User: Which surface does this antibody Fv cover on its target, a polymerase nucleotidyl transferase domain-containing protein from the Patescibacteria group?

Target: MKLSKKDLQKIIKILKQHEVKSAGLFGSYARGEATKKSDIDFLIEFNNKNTKSLLDIVALKLDLEDNLKKKCDIVTKRGLHFRIRPYVKKDLIKLYD

Starting Fv: VH: QVQLQQSGPELVKPGASVKMSCKASGYISEYGVIGWVKQRTGQGLEWIGEILVGYGVAYYNEKFKDKATLTADKSSNTAYMQLSSLTSEDSAVYFCARVNLRLGSAMDYWGQGTTVTVSS VL: DIELTQSPASLSASVGETVTITCRASGNLNNKVAWYQQKQGKSPQLLVYKASNLADGVPSRFSGSGSGTQYSLKINSLQPEDFGSYYCQHSQTGSPITFGGGTKLEIK

Predicted structure:
């Protein structure tokens, strides 16, 4: 399954409304391996990362899910485990920065 | 449709602690957030803090961080607030409310309030 | 911390009048503003979220507007049930949630 250009436009609009400085896709959607059941995995960084909390991540997740009708997982650069960072970076498809 | 049922009124002595409850009925997702608000008689609303019920993670107004402790039991959809070292300044109605993250953290359902009276 | 200044603190108006209540902030709220009605002895009820969206079941005579640091609640053609207290609230990131001081709307 692939994200349409219309879906990508919605994603970028929502990310910017939530003060996301930079974002990329990783996981099965980035590798072209997504199925109907696959989550959409986002790697993000907020503009004001020191003032953002788990509630801001959940708010973004819910907004994306409501608009895309797909389960979304949000990972911040600070929340990314050191040992899995190279694997995420390998897959990453940048949406903007 | 969500309803929030709060525990009954409390009459307590200065220096004591009180723990009140807020039980949600209806569907609450694992991302449910319950906020707590203080209102003294004839005065406005003060945000105390809020708790993400499924994770037990709480966020506090700095003014209340040493006064209030927020906890939750996700299996019963119940949030709790404990107030410590009570003084007459703590006499108020305390509301719980669902904080709806989809609505910009607006509080879309409110409990009926728990009245705390601190008597000398 | 972002402070909210709500005005007026009290307001007398007649049924059928139009009134406006203002909420001013010390910093940009990015439209993360809600408005509540509270009748005496009752819990607050949500009227408006995200500055301009009416909550479910709220009559269309209520409207919210504004941007940046200034937001307003307008009540067209006041009804007897509209008298009570009104509060604005912000939820802007990086500042604690704060309520305005309130506006008591009384029948003239």
């Amino acid at each position: 399954m692939k994200l349409s250009k219309k879906d990508l436009q919605k994603i970028i609009k929502i990310l910017k409304q939530h003060e996301v400085k930079s974002a990329g896709l990783f996981g099965s959607y980035a590798r072209g391996e997504a199925t109907k059941k696959s989550d959409i995995d986002f790697l993000i960084e907020f503009n004001n990362k020191n003032t953002k909390s788990l509630l801001d991540i959940v708010a973004l997740k819910l907004d994306l899910e409501d608009n895309l009708k797909k389960k979304c997982d949000i990972v911040t650069k600070r929340g990314l485990h050191f040992r899995i960072r190279p694997y995420v970076k390998k897959d990453l498809i940048k949406l903007y920065d | 449709q969500v309803q929030l049922q709060q525990s009954g009124p409390e009459l307590v002595k200065p220096g004591a602690s009180v723990k009140m409850s807020c039980k949600a009925s209806g569907y609450i997702s694992e991302y449910g957030v319950i906020g707590w608000v203080k209102q003294r008689t004839g005065q406005g609303l003060e945000w105390i803090g809020e708790i993400l019920v499924g994770y037990g993670v709480a966020y506090y107004n700095e003014k209340f961080k040493d006064k209030a402790t927020l906890t939750a039991d996700k299996s019963s959809n119940t949030a709790y607030m404990q107030l410590s070292s009570l003084t007459s300044e703590d006499s108020a109605v305390y509301f719980c409310a669902r904080v709806n993250l989809r609505l910009g953290s607006a509080m879309d359902y409110w409990g009926q309030g728990t009245t705390v009276t601190v008597s000398s | 911390d972002i402070e909210l200044t709500q005005s007026p603190a009290s307001l007398s108006a007649s049924v059928g009048e139009t009134v406006t209540i203002t909420c001013r902030a010390s910093g940009n709220l990015n439209n993360k503003v809600a408005w509540y009605q509270q009748k005496q002895g009752k819990s607050p009820q949500l009227l408006v979220y995200k500055a301009s969206n009416l909550a479910d079941g709220v009559p269309s005579r209520f409207s919210g507007s504004g941007s940046g640091t200034q937001y307003s609640l307008k009540i067209n053609s006041l009804q007897p049930e509209d008298f009570g207290s009104y509060y604005c609230q912000h939820s802007q990131t990086g500042s604690p949630i704060t309520f305005g001081g309130g506006t008591k709307l009384e029948i003239k």

Advisor: It covers a largely hydrophobic helix face formed by L54, L55, V58, A59 and L62, bordered by K52, S53, K61 and D66. All structures and outcomes here are computed predictions, not assay measurements. Binder residues carry HC or LC, for heavy or light chain, and are numbered sequentially along each chain; unprefixed residues are the target's.

User: HC Y59, in CDR-H2, lies against S53 and L55. Is HC Y59W tolerated without loss of predicted affinity?

Advisor: No, predicted affinity falls sharply. The mutant has no reliable pose from which to read contacts, but tryptophan may be too bulky here.

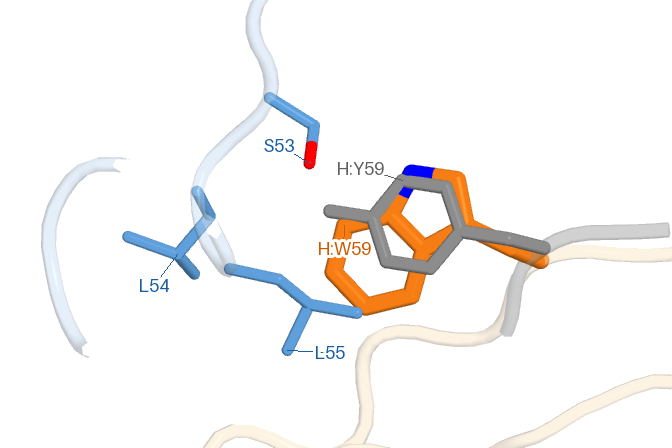
HC Y59W beside target S53, L54 and L55, with the old side chain gray, the new one orange and the target blue. Here and below, any dashes link polar atoms that lie close in one sampled model; a bond that most other predictions lack is treated as absent in the text.

User: HC L52, in the same loop, touches L54 and L55. If HC L52I were the only difference, would modelled binding remain the same?

Advisor: No, it would decrease greatly in the model, and the complex becomes uncertain. Isoleucine is just as greasy but branches nearer the backbone, so shape probably matters.

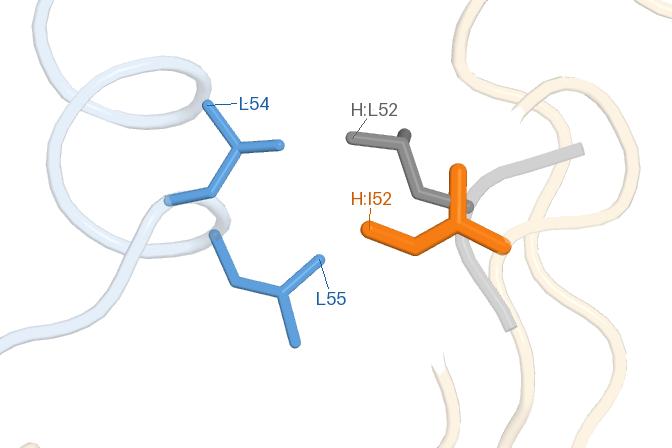
HC L52I with target L54 and L55.

User: HC L101, in CDR-H3, rests on V58 and A59. Is HC L101M predicted to bind more tightly or more loosely?

Advisor: Far more loosely, by prediction, with no dependable placement. Flexible methionine may fit this helix face less snugly than leucine.

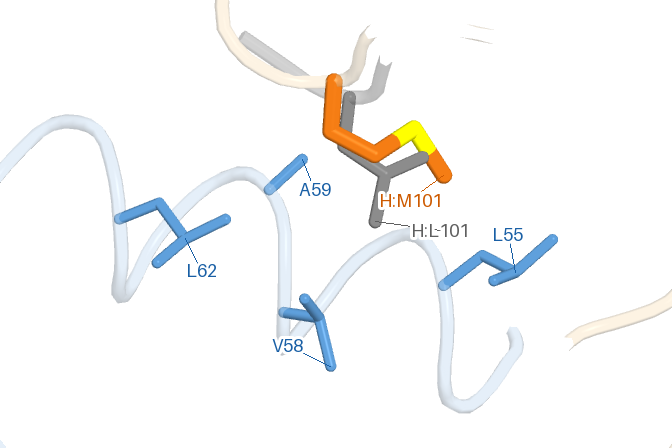
HC L101M with target L55, V58, A59 and L62.

User: Neither HC G104 in CDR-H3 nor LC P96 in CDR-L3 steadily touches the target. So if I introduce HC G104R and LC P96R, does predicted binding go down?

Advisor: No, predicted binding goes up greatly, and this mutant becomes the parent sequence. HC R104 packs against H18, hydrogen-bonds to it and forms a salt bridge with D63. LC R96 makes no stable contact. This pairing alone cannot show which swap helps.

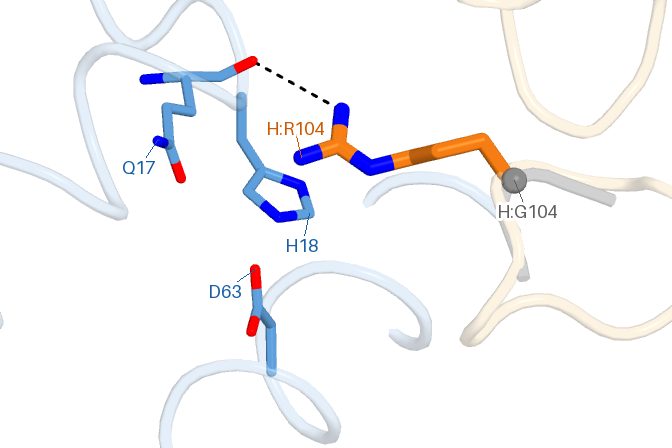
HC G104R with target Q17, H18 and D63.

User: Is HC R104G, reverting the residue that touches H18 and D63, tolerated without loss of predicted affinity?

Advisor: Yes, predicted affinity is about unchanged. Those contacts vanish, as does a salt bridge between LC K32 and E19. Since this mutant differs from the start only by LC P96R, that swap appears sufficient for the earlier gain. Contacts don't explain why, though replacing proline may let the loop rearrange. The parent sequence keeps both arginines.

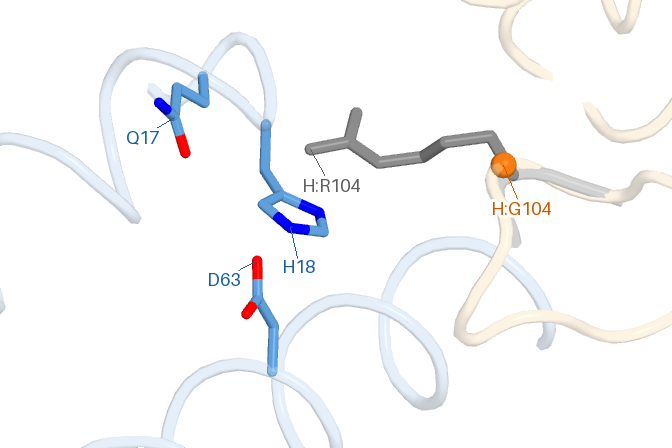
HC R104G with target Q17, H18 and D63.

User: HC L101 now touches L55, V58 and A59, while HC R102 touches L62 and pairs with D66. With HC L101V and HC R102K together, would modelled binding remain the same?

Advisor: No, modelled binding would drop steeply. Lysine keeps the L62 contact and the D66 salt bridge, whereas valine only grazes L55, V58, A59 and L62. Valine's shorter reach is a plausible cause, but the swaps are not separated.

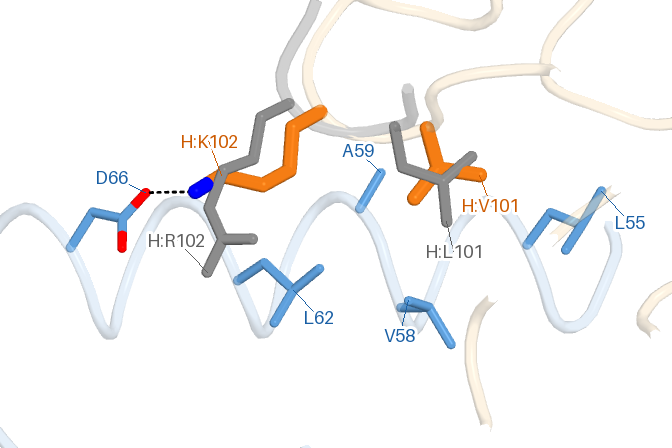
HC L101V and HC R102K with target L55, V58, A59, L62 and D66.

User: LC G94, in CDR-L3, makes a backbone hydrogen bond to D56. Is LC G94S expected to bind more tightly or more loosely than the parent sequence?

Advisor: More tightly, in the prediction, so the swap is carried forward. Serine keeps the backbone bond, adds a side-chain bond to D56 and nestles against L55 and D56. LC S95 gains a hydrogen bond to S53 and LC R96 reaches T51, although HC R104 loses its H18 hydrogen bond and D63 salt bridge. A small hydroxyl suits the carboxylate and probably helps seat the loop.

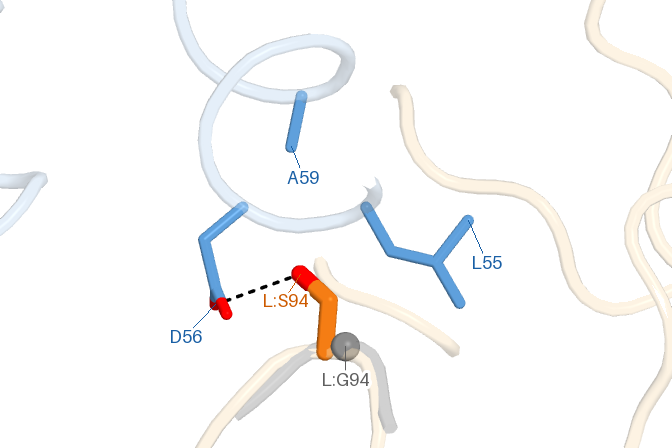
LC G94S with target L55, D56 and A59.

User: LC N30, in CDR-L1, hydrogen-bonds to E19. If I introduce LC N30G, does predicted binding go down?

Advisor: No, predicted binding holds roughly steady, and the parent sequence stays. Glycine makes no lasting contact, so the E19 bond seems dispensable, perhaps because water can replace it.

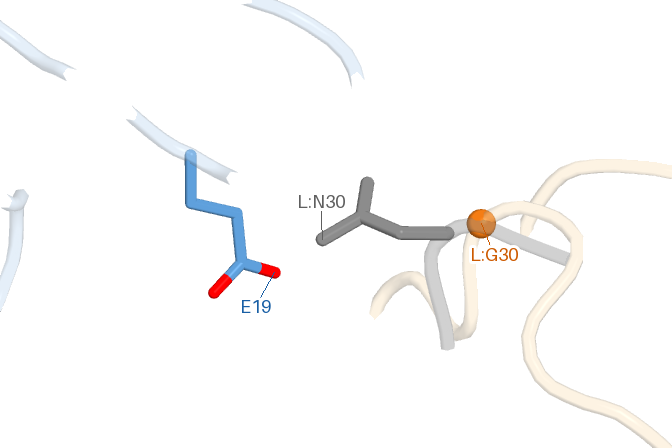
LC N30G with target E19.

User: LC S94 touches L55 and hydrogen-bonds to D56. Is LC S94I tolerated without loss of computed affinity?

Advisor: No, much of the computed affinity is lost. Isoleucine still touches L55 and D56, but the hydrogen bonds to D56 disappear. LC S95 also lets go of S53, and HC L101 of L55. A bulky, nonpolar group beside the aspartate likely displaces the loop.

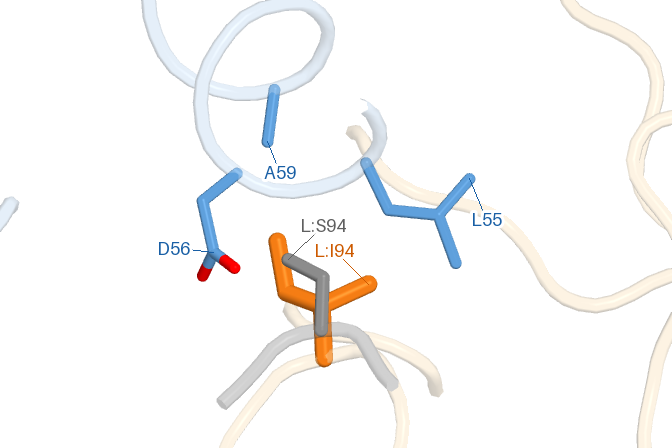
LC S94I with target L55, D56 and A59.

User: HC L101 sits on L55, V58 and A59. If HC L101D were the only difference, would predicted binding remain the same?

Advisor: No, predicted binding would be far weaker, and no trustworthy pose emerges. Burying a charge against hydrocarbon is costly. Together with the methionine and valine mutants, this suggests a need for both leucine's hydrophobicity and its shape.

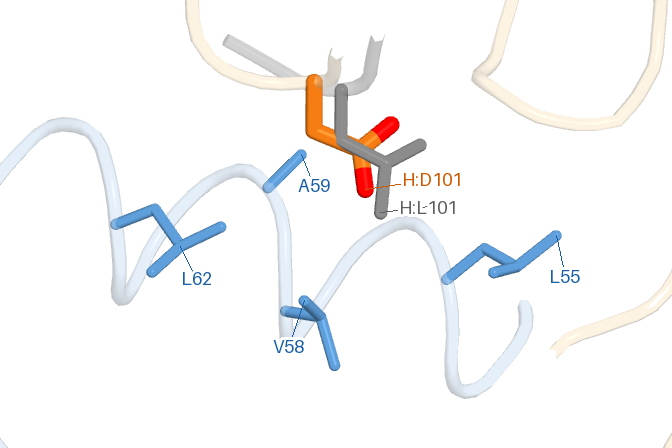
HC L101D with target L55, V58, A59 and L62.

User: HC R104 now touches H18 and hydrogen-bonds to the Q17 backbone, while LC S94 engages L55 and D56. Is HC R104P with LC S94N modelled to bind more tightly or more loosely?

Advisor: Much more loosely, in the model. Asparagine preserves serine's contacts, hydrogen bonds included, while proline has no steady partner. Glycine was tolerated at HC 104 earlier, so lost contacts may not be the cause. Proline could distort CDR-H3, or asparagine could crowd its site.

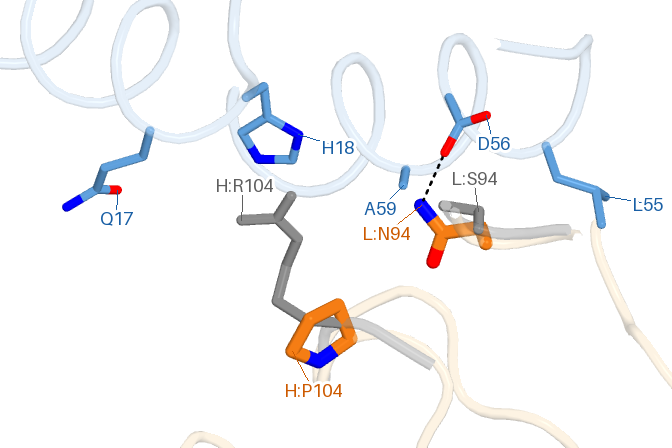
HC R104P and LC S94N with target Q17, H18, L55, D56 and A59.

User: HC Y31, in CDR-H1, covers V58, K61 and L62, and HC Y59 covers S53 and L55. If I introduce HC Y31G and HC Y59D, does computed binding go down?

Advisor: Yes, computed binding drops heavily. Glycine merely brushes V58, and aspartate hardly reaches S53 and L55. The interface shifts: HC V33 meets L55 and HC Y55 meets L54, while HC L101 leaves L55, LC N30 releases E19 and LC K32 moves away from K52. Losing aromatic cover probably hurts, though neither swap can be singled out.

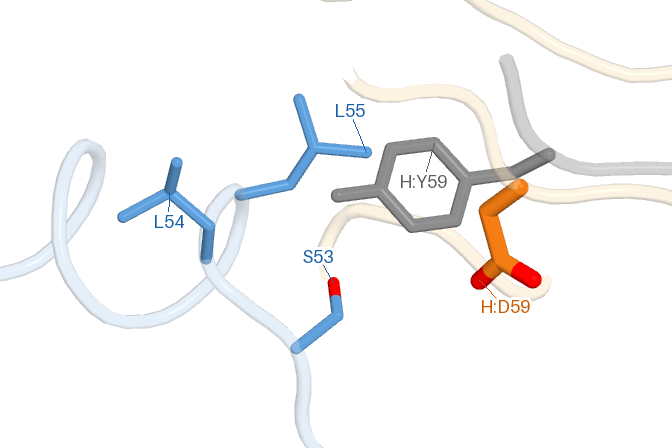
HC Y59D with target S53, L54 and L55.

User: HC G32, in CDR-H1, has no regular contact with the target. Is HC G32F tolerated without loss of predicted affinity?

Advisor: Yes, predicted affinity even improves, making this the parent sequence. Phenylalanine has no regular target contact either, so the interface offers no explanation. It might steady the loop carrying HC Y31.

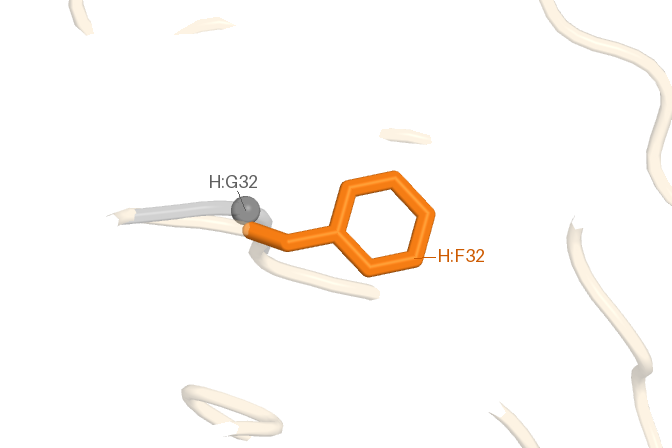
HC G32F, with no target residue near enough to be drawn.

User: LC S94 engages L55 and D56, and LC R96 touches T51. With LC S94G and LC R96T, would modelled binding remain the same?

Advisor: No, modelled binding would decrease. Glycine keeps only the backbone bond to D56, threonine loses T51, and LC S95 no longer bonds to S53. Serine's earlier advantage over glycine could account for the decline, so threonine's share is unclear.

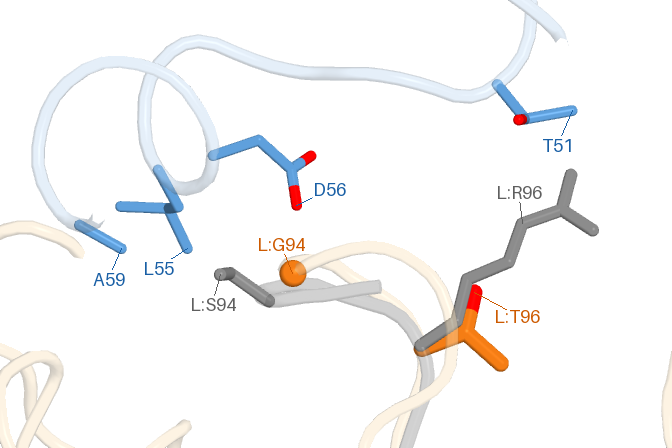
LC S94G and LC R96T with target T51, L55, D56 and A59.

User: HC R104 touches H18 and bonds to the Q17 backbone. Is HC R104M predicted to bind more tightly or more loosely than the parent sequence?

Advisor: More loosely, by prediction. Methionine leans on Q17 without a hydrogen bond and loses H18. Since glycine was neutral in an earlier background, arginine may not be essential; this polar edge may simply suit a long, greasy side chain poorly.

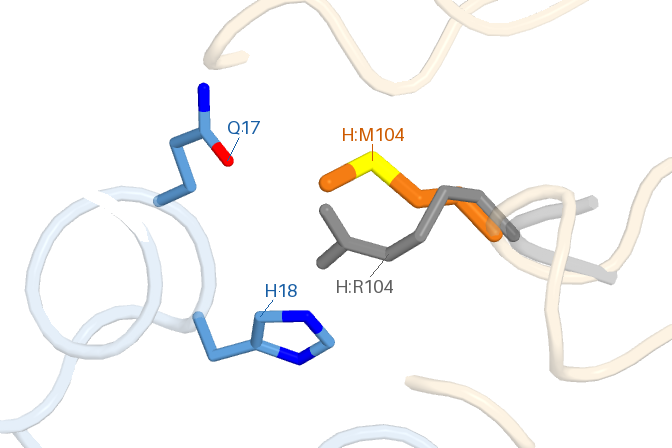
HC R104M with target Q17 and H18.

User: Which design comes out best overall?

Advisor: The one carrying HC G32F, HC G104R, LC G94S and LC P96R. It is predicted to bind far better than the start, with a confidently modelled interface.

Final Fv: VH: QVQLQQSGPELVKPGASVKMSCKASGYISEYFVIGWVKQRTGQGLEWIGEILVGYGVAYYNEKFKDKATLTADKSSNTAYMQLSSLTSEDSAVYFCARVNLRLRSAMDYWGQGTTVTVSS VL: DIELTQSPASLSASVGETVTITCRASGNLNNKVAWYQQKQGKSPQLLVYKASNLADGVPSRFSGSGSGTQYSLKINSLQPEDFGSYYCQHSQTSSRITFGGGTKLEIK

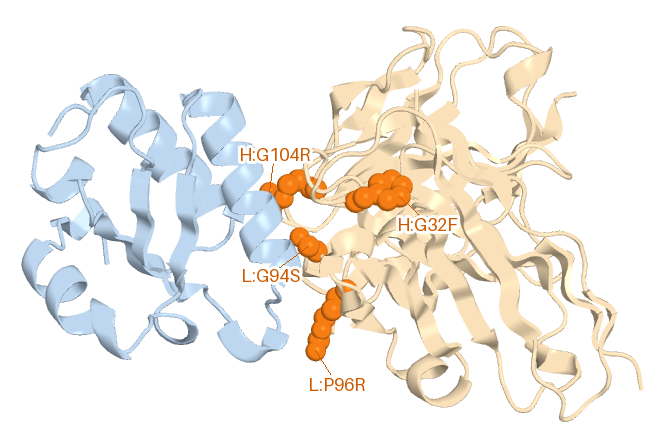
The whole final complex, with the target pale blue, the binder pale orange and side chains differing from the start as orange spheres.

User: What does this target want from a binder?

Advisor: The predictions favor closely fitted hydrophobic cover over L55, V58 and A59: leucine at HC 52 and HC 101, and tyrosine at HC 59. HC Y31 and the salt bridge from HC R102 to D66 flank this core, though neither is changed alone.

At D56 they favor a small hydrogen-bonding side chain, serine at LC 94, with LC S95 meeting S53. They also favor arginine over proline at LC 96 and phenylalanine over glycine at HC 32, possibly through loop shape. The LC N30 bond to E19 looks optional, and HC 104 accepts arginine or, in the earlier background, glycine.

They argue against reshaping the core leucines, even conservatively, and against charge at HC 101, tryptophan at HC 59, methionine at HC 104 or a bulky nonpolar side chain beside D56.